Our target was ClpS from Turicimonas muris, an adapter protein for the ATP-dependent Clp protease. The site was a helical surface, and the binder was a 124-residue nanobody.

The target sequence: MSCSQTGSSTRVKPKVKPYKRPNRWSVILHNDDVTTMEFVVMLLKEVFGKSTEDAMTIMLKVHEEGRGVAGIYSKDLAETKMMKSREMARAEGYPLKITIEENE

The starting nanobody: QVQLQESGGGLVQTGGSLRLSCKASGRTSSIFAMAWSRQAPGKQREFVASIIWKIGRTYYSGSVKGRFTVSRDNAKETVYLQMNDLKPEDSAVYYCAAASLSTSPKDVERYEYWGRGTQVTVSS

The predicted pose of the binder on its target:
């Protein structure tokens, strides 16, 4: 959270009091020839909270386009989800590459 | 175990239209994708079109794109292939196939379940 002390003493038209200003970081899954489609769907549901339909859509994007966005979060949360995803993949012996990148 | 039953084949003139149906039964909850493939005499079986069961995403071979449309009715557990602007080159036995999540949507040769096929003949 940034400076929410917007009760700043200066009166100004209320405008840009940003309510939440999240840093926009995408968690990216990258295609490889070993990680199964089943694992990617499970990962998207379990770590990223995706519905079955959304997980299938993202998985197919990774498979067909080489990469896909698993979710968008603040930097700290994106890093946490990236690390958890990598841990789960390595526990099953998969080389799945997960990265984060800042949006905008 | 999944069983697939095609219907709707027949004889049609060049430029005509035909709609194929494929009804799935059995353990259909495991189906990830359904596809149409075809085989003309003396040729290898080739991918025609596929559809992802739960999300409706479709795929087409280049030779049929723009002329054929695959669609689904999940409540009836049925996939359709609407074939428009038919050409003699489209004459073949058309097979319905189904795959679990382990198989890429376009890799029809690896689909686990297959129907018996239905003949489509396009006359000149």
């Amino acid at each position: 959270m940034s400076c929410s002390q917007t009760g700043s003493s200066t009166r100004v038209k209320p405008k840009v009091k940003p309510y939440k200003r999240p840093n926009r970081w995408s968690v990216i899954l990258h295609n490889d020839d070993v990680t199964t489609m089943e694992f990617v769907v499970m990962l998207l549901k379990e770590v990223f909270g995706k519905s079955t339909e959304d997980a299938m859509t993202i998985m197919l994007k990774v498979h067909e386009e080489g990469r896909g966005v698993a979710g968008i979060y603040s930097k700290d949360l994106a890093e946490t989800k990236m690390m958890k995803s990598r841990e789960m993949a390595r526990a099953e012996g998969y080389p799945l590459k997960i990265t984060i990148e800042e949006n905008e | 175990q999944v069983q697939l039953q095609e219907s709707g084949g027949g004889l049609v003139q060049t430029g005509g239209s035909l709609r194929l149906s494929c009804k799935a039964s059995g353990r259909t909850s495991s189906i990830f994708a359904m596809a149409w493939s075809r085989q003309a005499p003396g040729k290898q079986r080739e991918f025609v079109a596929s559809i992802i069961w739960k999300i409706g995403r479709t795929y087409y071979s280049g030779s049929v794109k723009g002329r054929f449309t695959v669609s689904r009715d999940n409540a009836k557990e049925t996939v359709y292939l609407q074939m428009n602007d038919l050409k003699p080159e489209d004459s073949a036995v058309y097979y319905c196939a189904a795959a679990s999540l382990s198989t890429s949507p376009k890799d029809v040769e690896r689909y686990e379940y297959w129907g018996r096929g239905t003949q489509v003949t396009v006359s000149s």

I'll number residues sequentially along each chain, not by an antibody scheme. Every structure and binding effect here came from computation, not from measurement.

At the start, the binder's CDR1 loop laid Phe32 against target Met56, Met59 and Leu60. In CDR2, Ile52 and Arg57 met target Leu60, Lys54 met Met56, and Ile55 met Glu53 and Thr57, while Arg57 and Tyr59 engaged target Glu64. In CDR3, Leu101 covered target Met37, Glu38 and Val41, Ser104 hydrogen-bonded to His63, and Pro105 rested on Leu60. Each variant was made by swapping binder residues in the best design so far, which I'll call the baseline.

## Variant 1: positions 103 and 104

Following Thr103 to Val and Ser104 to Tyr, both in CDR3, the complex showed greatly impaired predicted binding. Thr103 had only grazed target Met37, while Ser104 had hydrogen-bonded to target His63. The variant could not be placed reliably, so there were no new contacts to explain the drop. The starting design remained the baseline.

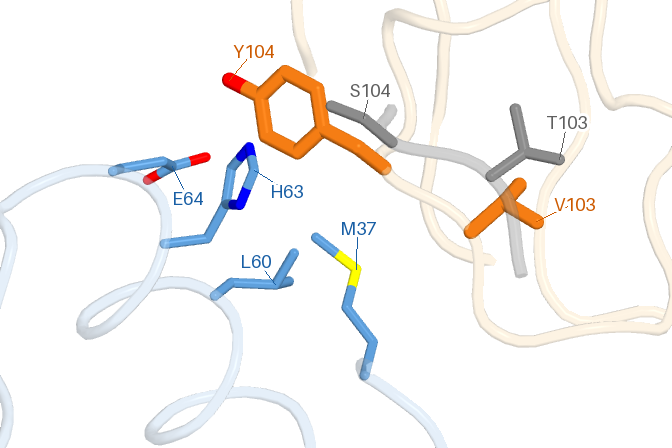
Ser104 to Tyr and Thr103 to Val, with old side chains gray, new ones orange, and target Met37, Leu60, His63 and Glu64 blue. Here and below, any dashes link polar atoms that lie close in one sampled model; a bond that most other predictions lack is treated as absent in the text.

## Variant 2: positions 100 and 104

So here was the deal with Ser100 to Gly plus Ser104 to Tyr: the variant was predicted to bind better. Position 100 had no lasting contact either way. Tyr104 traded serine's hydrogen bond to target His63 for one to Glu64, and lay against Leu60, His63 and Glu64, although binder Phe32 lost Met59 and Leu60.

A broad ring tipped with a hydroxyl plausibly suited this partly greasy, partly charged patch. But remember that the same tyrosine was in variant 1, so its accompanying swap evidently mattered. Gly100 and Tyr104 were carried forward.

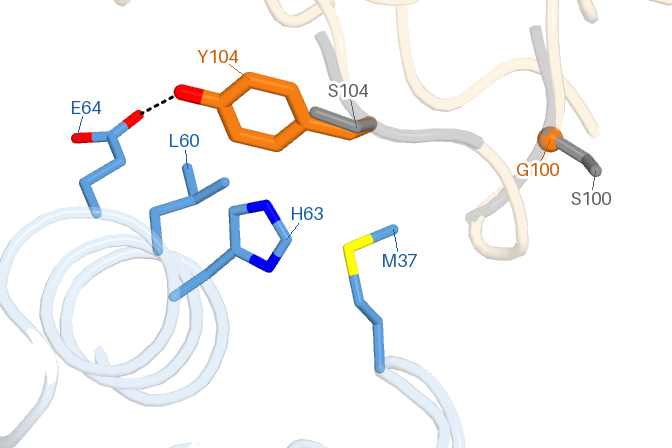
Ser104 to Tyr and Ser100 to Gly, with target Met37, Leu60, His63 and Glu64.

## Variant 3: positions 55 and 102

Against the baseline, Ile55 to Phe with Ser102 to Asn lost heavily on predicted binding. In CDR2, Ile55 had touched target Glu53, and phenylalanine added Met56 and Leu60. Ser102 had skimmed target Met37, whereas asparagine hydrogen-bonded to Glu38, backbone included. However, binder Lys54 came off Met56 and Pro105 came off Leu60, so the larger ring may simply have displaced its neighbours. Neither swap was kept.

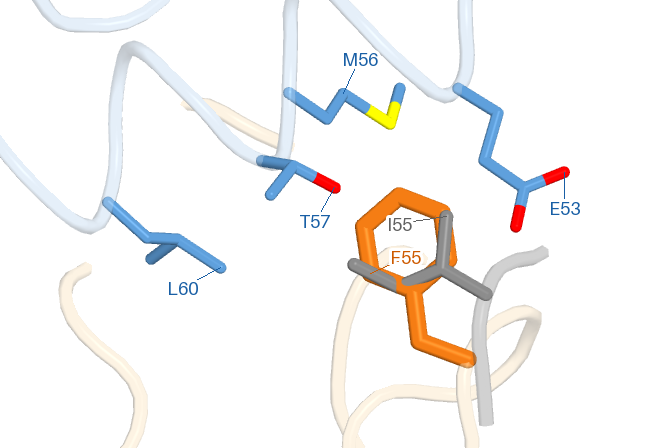
Ile55 to Phe, with target Glu53, Met56, Thr57 and Leu60.

## Variant 4: positions 52 and 59

Once Ile52 to Leu and Tyr59 to Leu were made in CDR2, the binder was expected to grip far more loosely. Ile52 had sat against target Leu60, and Tyr59 had both leaned on and hydrogen-bonded to target Glu64. No dependable arrangement emerged afterwards. Leucine's lack of a hydroxyl offered one possible reason, though neither swap was tested alone. The baseline stood.

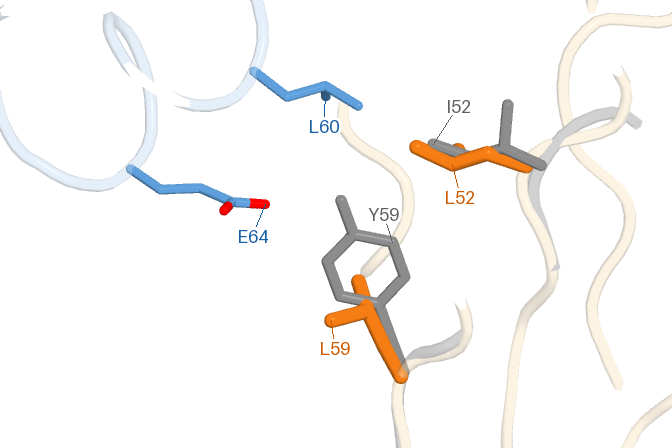
Tyr59 to Leu and Ile52 to Leu, laid onto the earlier pose, with target Leu60 and Glu64.

## Variant 5: positions 57 and 103

Following Arg57 to Lys and Thr103 to Val, the complex showed improved computed binding. Lysine kept the salt bridge to target Glu64 but gave up arginine's contact with Leu60. Val103, like threonine, only brushed target Met37, and binder Phe32 regained Met59. These small shifts did not clearly explain the gain.

Both swaps joined the baseline. Notice that it now held both swaps from variant 1, alongside Gly100 and Lys57, so their effect apparently depended on context.

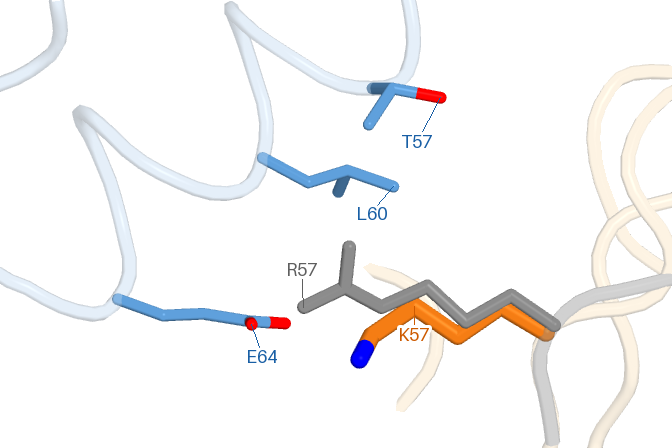
Arg57 to Lys, with target Thr57, Leu60 and Glu64.

## Variant 6: positions 101 and 104

The story with Leu101 to Phe plus Tyr104 to Ala was much weaker predicted binding. Phe101 kept leucine's contacts with target Glu38 and Val41 and added Met56. Ala104 lost tyrosine's packing and its hydrogen bond to target Glu64, leaving faint touches on Met37 and His63. A methyl group probably could not fill the ring's place, though Phe101 may also have hurt. Both were dropped.

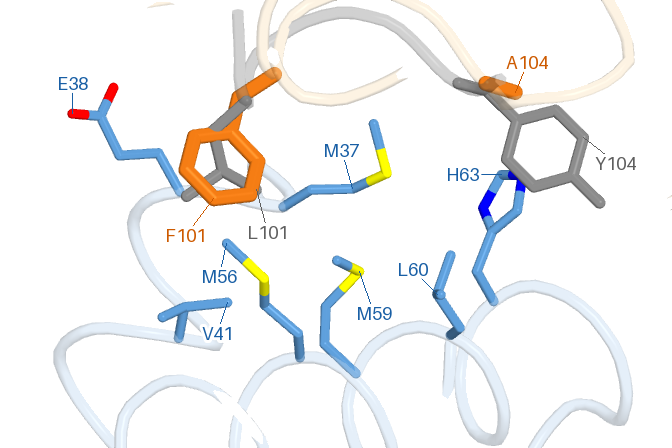
Leu101 to Phe and Tyr104 to Ala, with target residues including Glu38, Val41, Met56 and His63.

## Variant 7: positions 57 and 101

Set against the baseline, Lys57 to Asn with Leu101 to Tyr was predicted to lose by a wide margin. Lys57 had paired with target Glu64, and Leu101 had rested on Glu38 and Val41. The variant's placement was uncertain. Neutral asparagine could not form a salt bridge, and tyrosine may have been too bulky for leucine's spot. The baseline stayed.

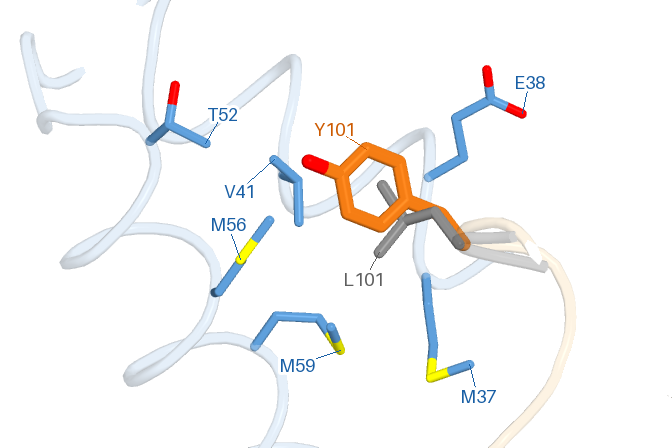
Leu101 to Tyr, with target residues including Met37, Glu38 and Val41.

## Variant 8: positions 59 and 101

With Tyr59 to Phe and Leu101 to Ser in place, the modelled grip was far looser, and no trustworthy structure resulted. Phenylalanine lacked the hydroxyl that tyrosine could offer target Glu64, while small, polar serine had little of leucine's surface to offer Glu38 and Val41. Either loss could have been responsible, and neither swap went forward.

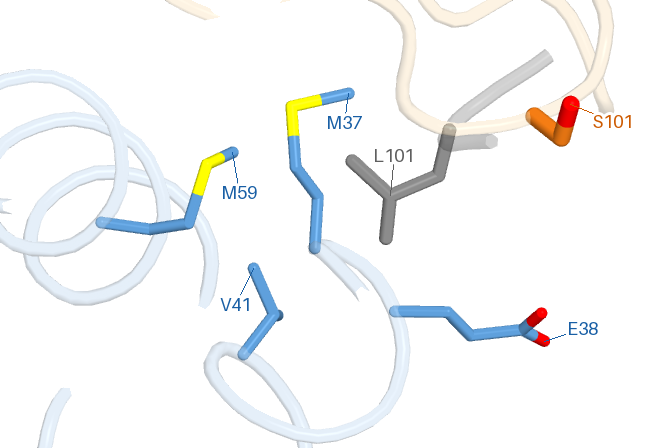
Leu101 to Ser, laid onto the earlier pose, with target Met37, Glu38, Val41 and Met59.

## Variant 9: positions 59, 101 and 102

After Tyr59 to Leu, Leu101 to Tyr and Ser102 to Tyr, predicted binding fell sharply. The binder found no convincing position. It had lost the side chain that hydrogen-bonded to target Glu64, and adjacent tyrosines might have crowded the surface around Met37, Glu38 and Val41, where leucine and serine had sat. The baseline was unchanged.

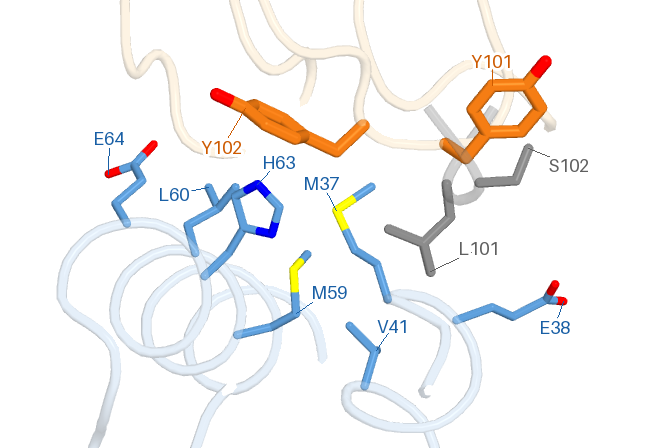
Leu101 to Tyr and Ser102 to Tyr, laid onto the earlier pose, with target residues including Met37, Glu38 and Val41.

## Variant 10: positions 101 to 103

Here was the deal with Leu101 to Thr, Ser102 to Thr and Val103 to Tyr: much worse computed binding. Of the old residues, only Leu101 had made substantial contact, with target Glu38 and Val41; the others just reached Met37. The new contacts could not be established, but threonine may have been too short and polar to replace leucine. All three swaps were discarded.

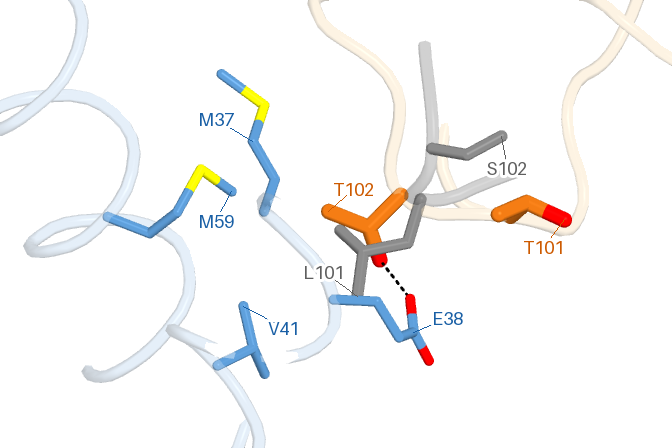
Leu101 to Thr and Ser102 to Thr, with target Met37, Glu38, Val41 and Met59.

## Variant 11: positions 52 and 54

Compared with the baseline, Ile52 to Pro with Lys54 to Leu lost badly on predicted binding. Ile52 had contacted target Leu60, and Lys54 had lain along target Thr52 and Met56. The variant had no reliable placement. Proline, which restricts the backbone, could have distorted CDR2, or branched leucine may have fitted poorly where flexible lysine had been. Neither was retained.

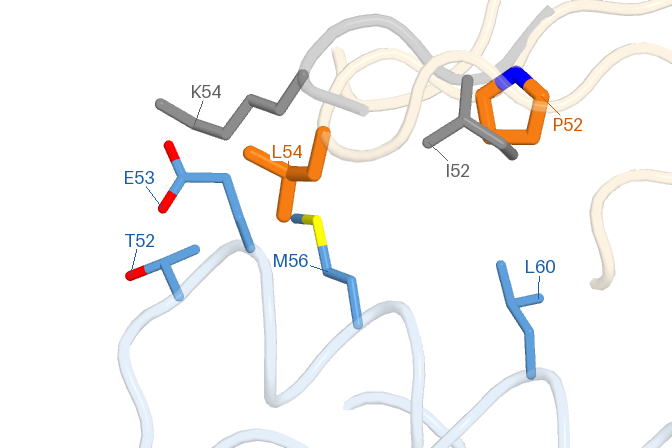
Lys54 to Leu and Ile52 to Pro, laid onto the earlier pose, with target Thr52, Glu53, Met56 and Leu60.

## Variant 12: positions 101 and 104

Once Leu101 to Tyr and Tyr104 to Trp were made, the expected grip was much weaker. Both swaps enlarged side chains already seated on the target, one at Glu38 and Val41, the other at Leu60, His63 and Glu64. Crowding or the missing hydroxyl at 104 were plausible causes, but there was no credible structure to check. The baseline held.

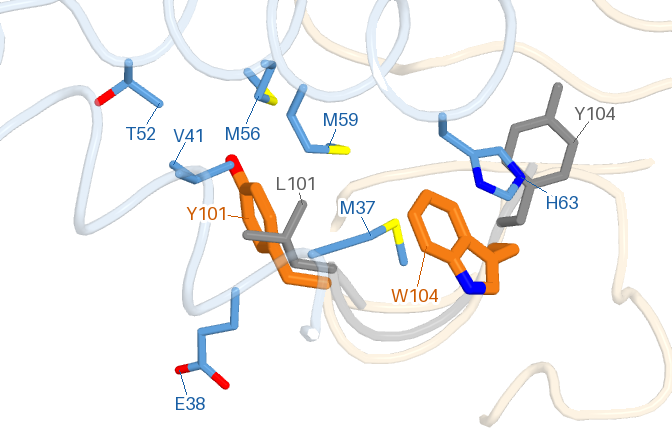
Tyr104 to Trp and Leu101 to Tyr, with target residues including Glu38, Val41 and His63.

## Variant 13: positions 52, 102 and 112

Following Ile52 to Val, Ser102 to Asn and Glu112 to Gln, the complex showed better predicted binding. The shorter Val52 now only grazed target Leu60. Asn102 lightly touched target Glu38 as well as Met37, position 112 still made no consistent contact, and binder Phe32 gained Met37.

Removing a negative charge might have helped against this glutamate-bearing site, but the contacts singled out no cause. Asn102 had also appeared in variant 3, which cast more suspicion on Phe55 there. All three swaps entered the baseline.

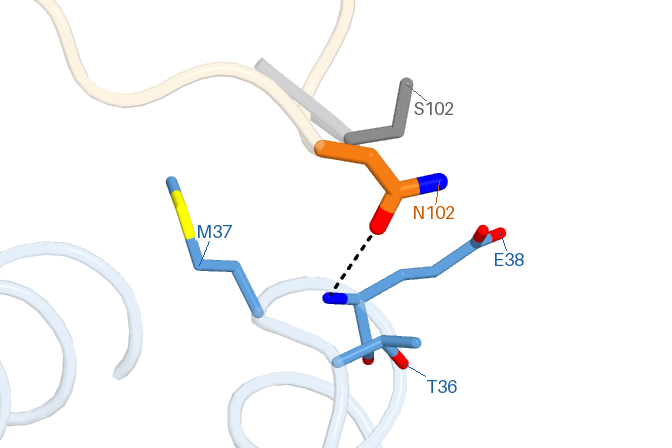
Ser102 to Asn, with target Thr36, Met37 and Glu38.

## Variant 14: positions 106 and 110

As for Lys106 to Arg plus Arg110 to Lys, the variant was predicted to bind about the same. Neither CDR3 position engaged the target consistently, before or after, and both kept their positive charge, which probably explained the tie. The baseline was retained.

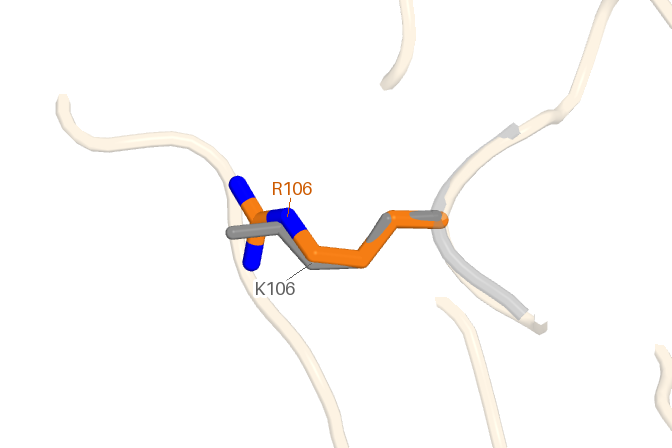
Lys106 to Arg, with no target residue near enough to draw.

## Variant 15: positions 32 and 101

Against the baseline, Phe32 to Ile with Leu101 to Tyr fell far behind on computed binding. Phe32 had spread across target Met37, Met56, Met59 and Leu60, whereas isoleucine scarcely reached Met56. Tyr101 held no stable contact where leucine had met target Glu38 and Val41. Binder Tyr104 also gained Met37 but let go of Glu64. Weakened packing at either swapped position may have shifted the interface. Both swaps were dropped.

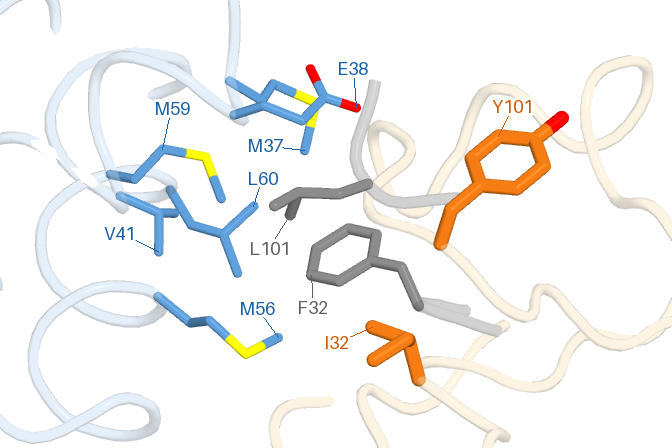
Phe32 to Ile and Leu101 to Tyr, with target Met37, Glu38, Val41, Met56, Met59 and Leu60.

## Variant 16: positions 57, 101 and 104

With Lys57 to His, Leu101 to Met and Tyr104 to Asn made, the binder was predicted to hold on far more loosely. His57 lost the salt bridge to target Glu64, and Asn104 replaced tyrosine's contacts with just a hydrogen bond to His63. Met101 added target Met37 and Met56 to leucine's partners, and binder Val52 settled onto Leu60. That extra packing apparently could not make up for the losses around Glu64, and the baseline stayed.

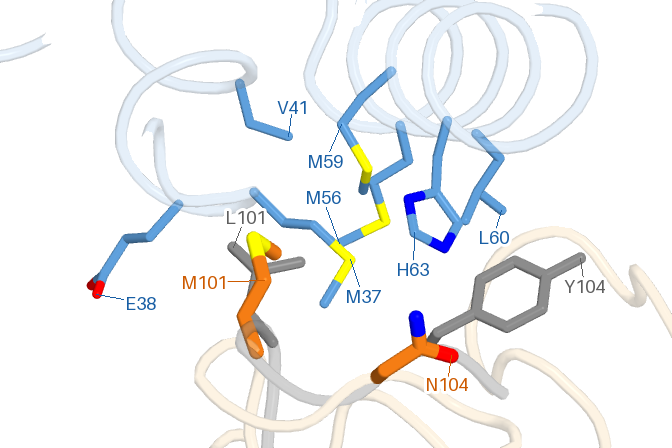
Leu101 to Met and Tyr104 to Asn, with target residues including Met37, Glu38, Val41, Met56 and His63.

## What this target wanted

The best design overall was variant 13: QVQLQESGGGLVQTGGSLRLSCKASGRTSSIFAMAWSRQAPGKQREFVASIVWKIGKTYYSGSVKGRFTVSRDNAKETVYLQMNDLKPEDSAVYYCAAAGLNVYPKDVERYQYWGRGTQVTVSS

It carried Ile52 to Val, Arg57 to Lys, Ser100 to Gly, Ser102 to Asn, Thr103 to Val, Ser104 to Tyr and Glu112 to Gln. Its interface was confidently modelled, and its predicted binding was far better than the start's.

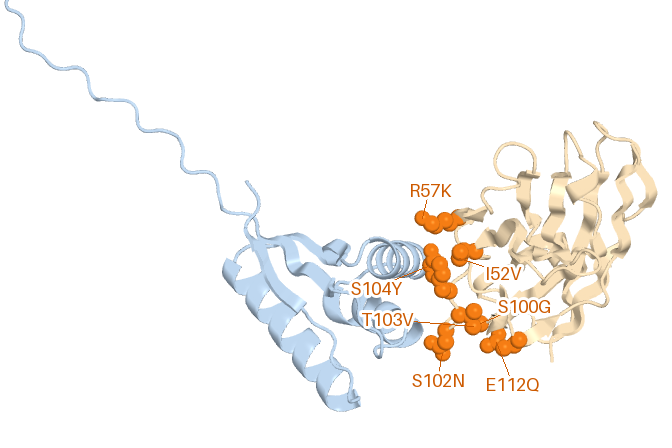
The whole final complex, with the target pale blue, the binder pale orange and side chains changed from the start as orange spheres.

So what should you take home? Swaps always came in groups, so these lessons are inferences. The predictions favored an aromatic Phe32 over the target's methionines and Leu60, and a medium-sized, nonpolar Leu101 against target Glu38 and Val41. Around target Glu64, they favored a positive charge at binder position 57 and tyrosines at 59 and 104, able both to pack and to hydrogen-bond. Binder Lys54, Ile55 and Pro105 completed the packing along target Thr52, Glu53, Met56 and Leu60.

The predictions argued against stripping Glu64 of its partners, and against replacing binder Leu101: every variant that did so fared far worse, whether it used a ring, a small polar residue or methionine. Nor did added contacts guarantee a gain. Modest swaps at lightly engaged binder positions, such as 102 and 103, could be accommodated, but only in the right company.